Student: The target is a DUF4440 domain-containing protein from Sphingomonadaceae.

Target sequence: MSQDFAAQALAMEDRRFRAMAASDIAELNAVLADDLHYTHANGMVEDRAEFIRKITSGERSYRKVTLVGRTVSPQPGFTAIFGQVDVEVMRTAGLLLNRLDYTAIYRDADPRLFAWSAVKVQA

Starting nanobody, numbered sequentially: QLQLVESGGGLVQAGGSLRLSCTASGSMGLAGWFRQGPGKEREFVASISKSGEYTYYVDSVKGRFTISRDNAKNTLYLQMNSLKSEDTAVYYCAAKDARYPGGGWHWGKGTRVTVSS

This is the structural model for those sequences.
Amino acid sequence: MSQDFAAQALAMEDRRFRAMAASDIAELNAVLADDLHYTHANGMVEDRAEFIRKITSGERSYRKVTLVGRTVSPQPGFTAIFGQVDVEVMRTAGLLLNRLDYTAIYRDADPRLFAWSAVKVQA
Amino acid sequence: QLQLVESGGGLVQAGGSLRLSCTASGSMGLAGWFRQGPGKEREFVASISKSGEYTYYVDSVKGRFTISRDNAKNTLYLQMNSLKSEDTAVYYCAAKDARYPGGGWHWGKGTRVTVSS
């Protein structure tokens, strides 16, 4: 059997970016790990339930998630992705347009997003 | 542009029930109900995923309100039971357009619900 964990991680990340932009709750439940650790660029950390809750309540509404570029780093037991993404998100405080440098971790045995950490790229 | 029209608001006695409907001009993605009480900011009430499988409620309405949808009719519902005076508000339907989800939330004009003692 062919094992291509890098391709698996890339496919899962593409699904997640689409689900975020679509507010596709069924897909978000399918692509986010139960033990997700999601660090936003402002330092706020959310688990899976809180990340989804903010989308379902309208507190955070992703309009676009546009990949700028990424590098895949397969490791024993997990794949890391280091990338840059443009995010357009509506929040209660207003529209936010950020370019983010990120690290994302996908485990081989459970390819849902396990960890995300992003920082804002200064204009 | 997705258009949303609410109906079913009115005057109801405390402890009573009311069913709100929202008809959309096209297919809805994530959809929900919000409300704005006198002198208050608009607040989230309930939402439902496109498939209907996932529902979410603000704590103050859990067990009393039920959100549902009929995708064949492009219609969203809110069944409101055990109504309280603090539920008095203008209720807004809101949804993302299933064809263009990146366009943000679309809003109805609202329907007034008044709960009297």

All structures and binding effects here are computed predictions, not experimental measurements.

What does the binder replacement G102L do?

Tutor: It makes a far poorer predicted binder. Gly102 only brushes target Ala21 and Arg63, and with leucine the binder has no reliable placement. The site may need glycine's small size or flexibility.

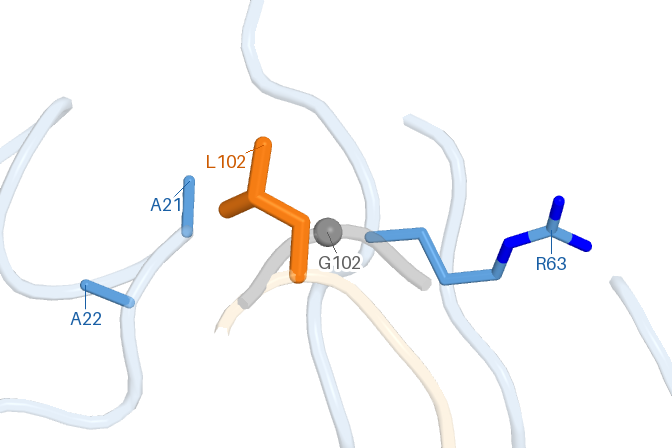
G102L near target Ala21, Ala22 and Arg63, with the old side chain gray, the new one orange and target residues blue. These views use one predicted model apiece and draw its polar contacts as dashes; the description keeps to bonds found in a majority of the models.

Student: What about Y54S?

Tutor: This mutant comes out far behind in the prediction. Tyr54 lies against target Ile25, Ala26 and Asn29, and serine is probably too short to cover that helical patch. Its own contacts are uncertain.

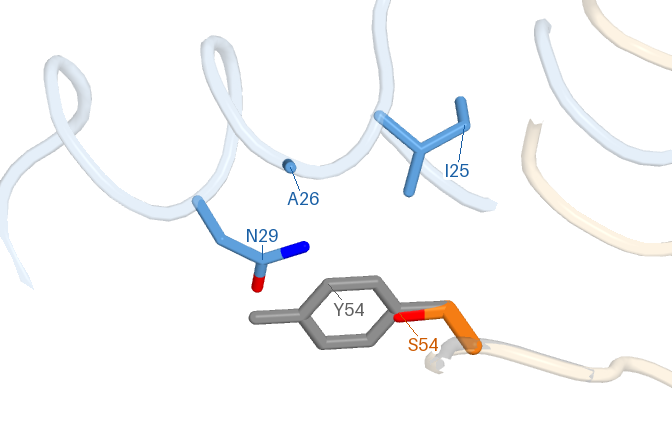
Y54S, overlaid on the parent's pose, near target Ile25, Ala26 and Asn29.

Student: And Y54H with K96H?

Tutor: Together they are predicted to be very harmful. Binder Lys96 hydrogen-bonds to target Ser23, Ser61 and the backbone of Tyr62. Histidine may lack that reach, and offers a smaller, more polar ring at 54. The mutant has no dependable pose, and neither replacement can be blamed alone.

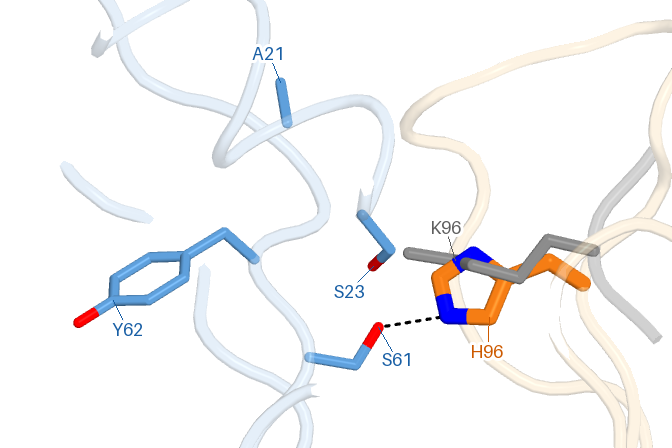
K96H near target Ala21, Ser23, Ser61 and Tyr62.

Student: How do S47N and Y56L fare together?

Tutor: They fall far behind in the prediction, with no clear docking. Binder Ser47 hydrogen-bonds to the backbone of target Thr56, while binder Tyr56 rests on target Ile25, Ile52 and Thr56. Asparagine might misplace the bond, or leucine might substitute poorly for a flat ring.

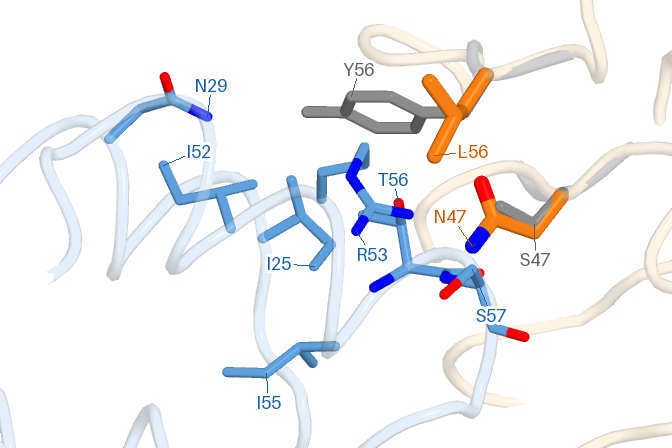
S47N and Y56L, overlaid on the parent's pose, near target Ile25, Ile52 and Thr56.

Student: Y54N with G102K?

Tutor: That is a much poorer predicted binder, and its new contacts are unresolved. It gives up the ring against target Ile25 and adds a positive charge near target Arg63. Either could be costly.

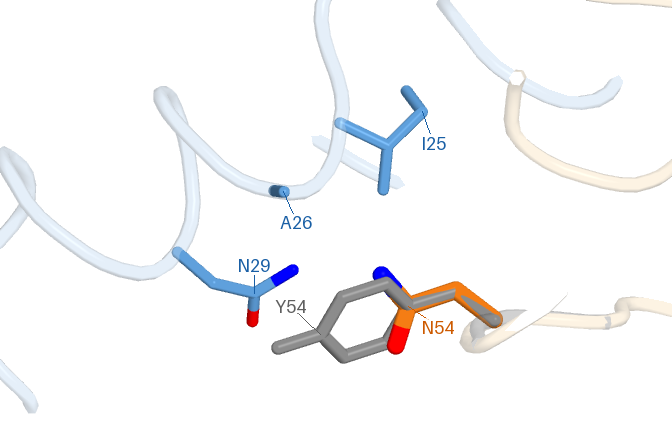
Y54N, overlaid on the parent's pose, near target Ile25, Ala26 and Asn29.

Student: What happens with G104F?

Tutor: It is predicted to be very harmful. Gly104 grazes target Arg63, and the mutant cannot be placed confidently. There may be no room for a ring.

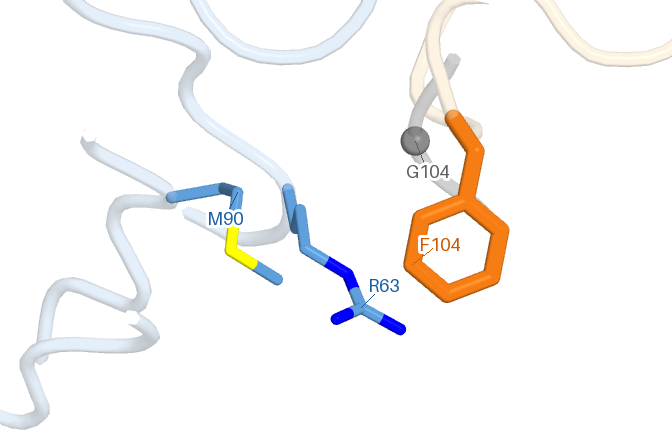
G104F near target Arg63 and Met90.

Student: And M28F with G104P?

Tutor: The prediction puts this pair far behind, without a trustworthy pose. Binder Met28 has no lasting target contact, while proline could distort the loop beside target Arg63. This mutant cannot separate their effects.

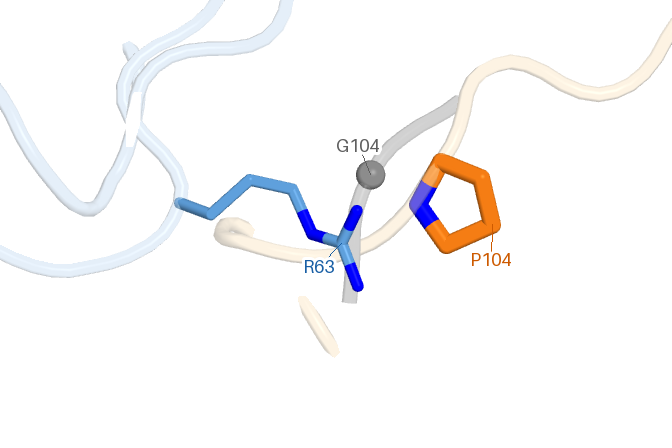
G104P near target Arg63.

Student: What about G104P alone?

Tutor: It too is a far poorer predicted binder with uncertain contacts, so proline suffices for a large loss. Its ring may forbid a backbone shape that glycine adopts near target Arg63.

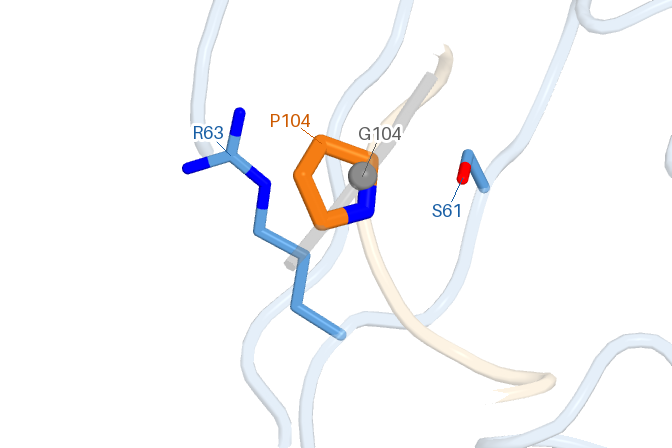
G104P, overlaid on the parent's pose, near target Ser61 and Arg63.

Student: How does W105H do?

Tutor: It comes out behind in the prediction, though less severely. Trp105 lies over target Gly58, where the absence of a side chain lets a broad ring approach the backbone. Histidine probably covers less, but its placement is unclear.

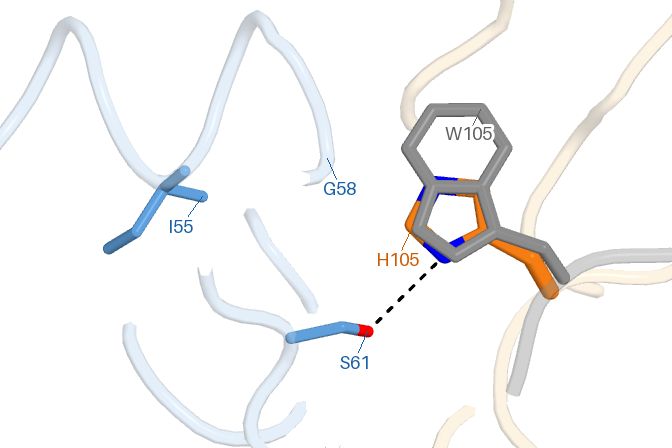
W105H near target Ile55, Gly58 and Ser61.

Student: And G104E?

Tutor: It is predicted to be harmful, though less so than phenylalanine or proline. Attraction to target Arg63 might offset some of the cost of losing glycine, but no reliable pose shows a salt bridge. The parent sequence is still the starting one.

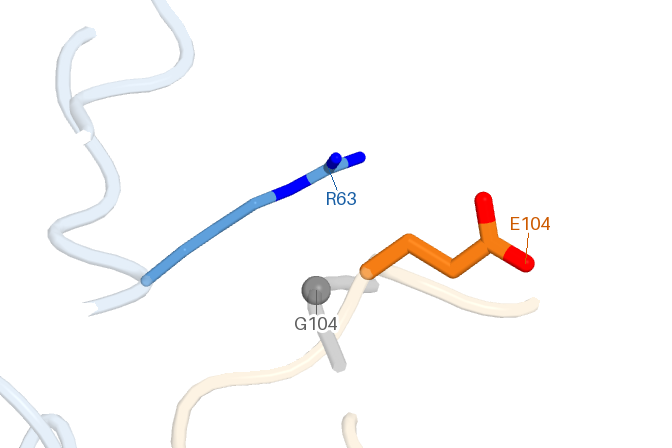
G104E near target Arg63.

Student: What does Y56F do?

Tutor: It gives a better predicted binder and becomes the parent sequence. Phenylalanine keeps the packing against target Ile25 and Thr56 but no longer meets Ile52. This largely nonpolar patch may prefer a ring without a hydroxyl, which is costly to strip of water.

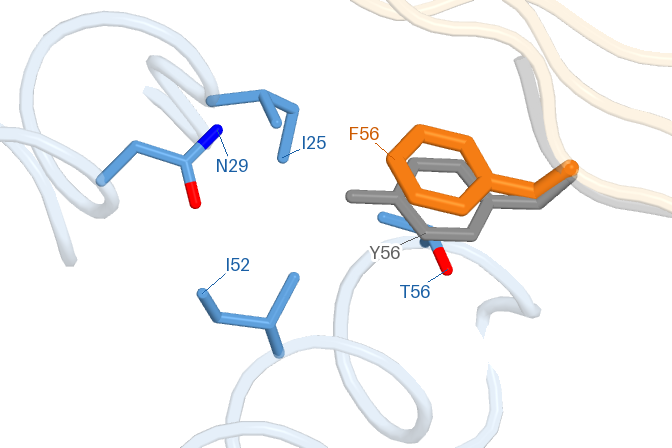
Y56F near target Ile25, Asn29, Ile52 and Thr56.

Student: How about S49K with F56R?

Tutor: That mutant lands far behind the new parent in the prediction and has no settled pose. Binder Ser49 and Phe56 both touch target Ile25. Long, charged side chains probably suit that hydrophobic spot badly, though either replacement could be responsible.

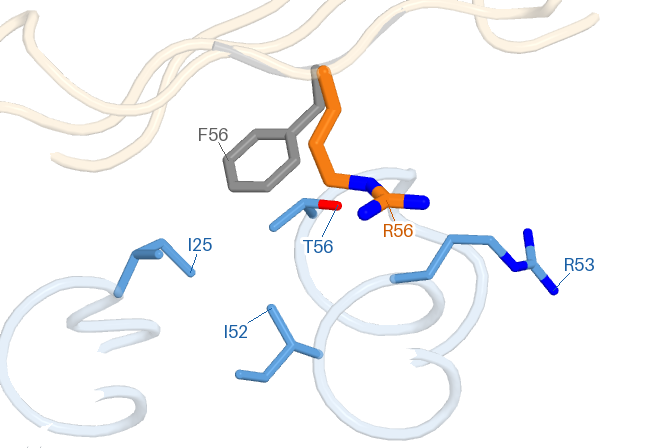
F56R, overlaid on the parent's pose, near target Ile25, Ile52, Arg53 and Thr56.

Student: And R99S?

Tutor: It is predicted to be harmless but no real help, so the parent sequence stays. Neither arginine nor serine makes steady contact with the target here, which fits that result.

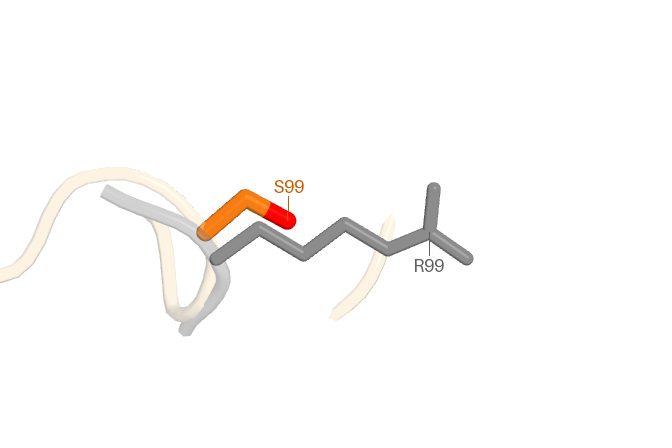
R99S, with no target residue close enough to draw.

Student: What if K50R accompanies R99S?

Tutor: The pair comes out ahead in the prediction, and both enter the parent sequence. Since R99S alone changes little, K50R seems to matter, by itself or in combination. Neither position steadily touches the target before or after, so the contacts do not explain the gain.

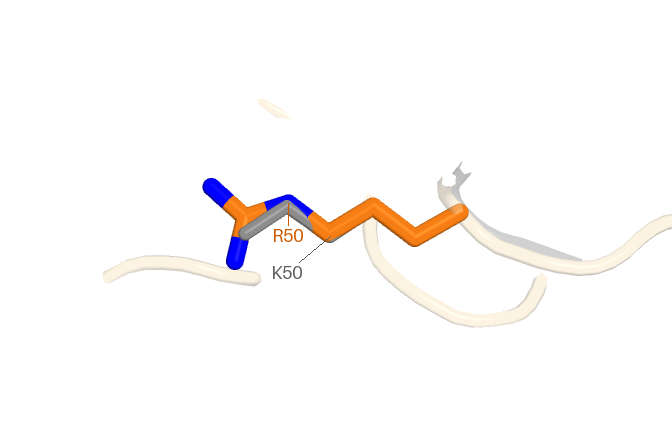
K50R, with no target residue close enough to draw.

Student: How does P101L fare?

Tutor: It is predicted to be helpful and is carried forward. Pro101 rests only on target Ala22, whereas leucine also reaches Arg18 and Ala21. Binder Gly103 gains a backbone-to-backbone hydrogen bond with target Arg63. Leucine plausibly covers more nonpolar helix surface, and removing proline may let the loop settle against the strand.

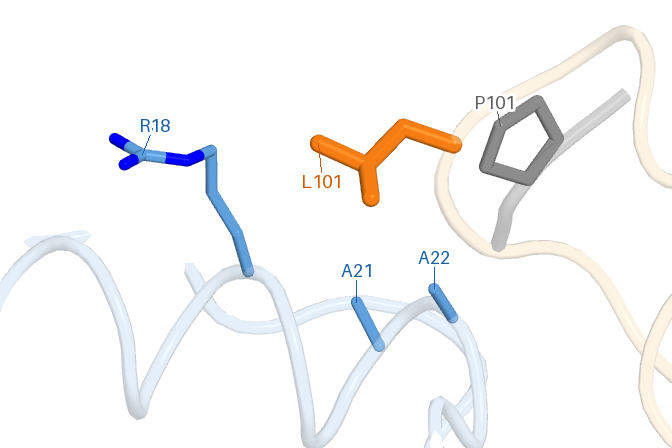
P101L near target Arg18, Ala21 and Ala22.

Student: And G104R?

Tutor: This is a far poorer predicted binder and is not kept. Where glycine merely skims target Arg63, arginine presses against it, bringing like charges together. Binder Leu101 loses target Arg18 and Ala21, and binder Lys96 loses a hydrogen bond to the Ala21 backbone, although Phe56 gains contact with target Ile52. Bulk and repulsion probably displace the loop.

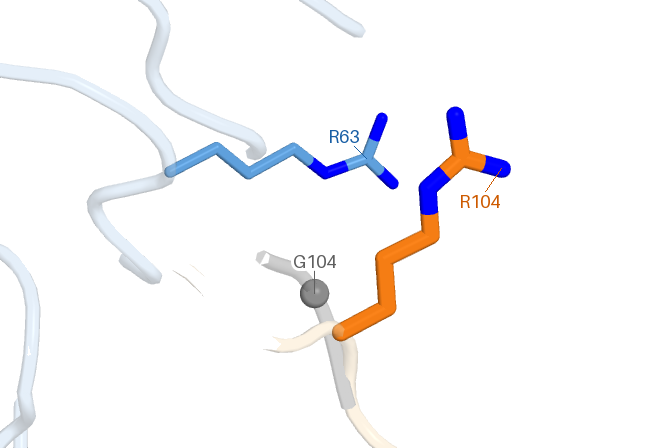
G104R near target Arg63.

Student: Which design is best overall?

Tutor: The one carrying K50R, Y56F, R99S and P101L. It is a far better predicted binder than the start, with moderate confidence in its modelled interface.

Its sequence: QLQLVESGGGLVQAGGSLRLSCTASGSMGLAGWFRQGPGKEREFVASISRSGEYTFYVDSVKGRFTISRDNAKNTLYLQMNSLKSEDTAVYYCAAKDASYLGGGWHWGKGTRVTVSS

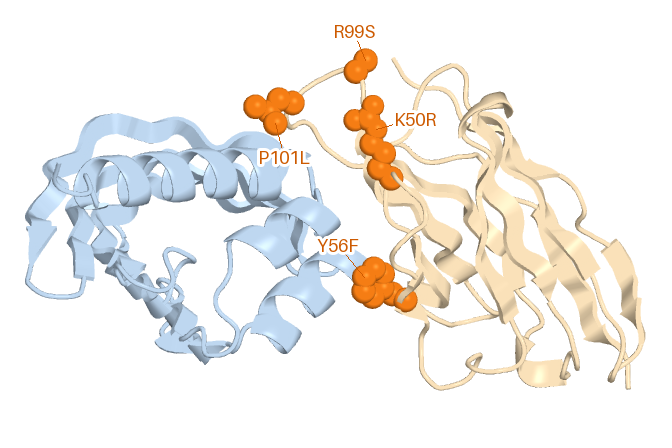
The final complex, with the target pale blue, the binder pale orange and side chains that differ from the start as orange spheres.

Student: So what does this target want from a binder?

Tutor: The predictions favor aromatic rings around target Ile25, with tyrosine at binder position 54 and phenylalanine at 56, and they favor leucine at 101 against target Arg18, Ala21 and Ala22. Tryptophan is preferred over histidine at 105, where it covers target Gly58 and hydrogen-bonds to Ser61.

In the final model, binder Lys96 hydrogen-bonds to target Ser23 and the backbones of Ala21 and Tyr62, binder Ser47 bonds to the target's Thr56 backbone, and binder Ser49 touches target Ile25. These look worth keeping, though none is replaced alone. Binder Leu30, Phe34 and Phe44 add nonpolar packing but are never varied.

The predictions also favor a glycine-rich loop, with binder Gly102 and Gly103 bonding backbone to backbone with target Ala21 and Arg63, respectively. They disfavor bulk at 102, small polar residues at 54, probably long charged side chains beside target Ile25, and every replacement tried at Gly104.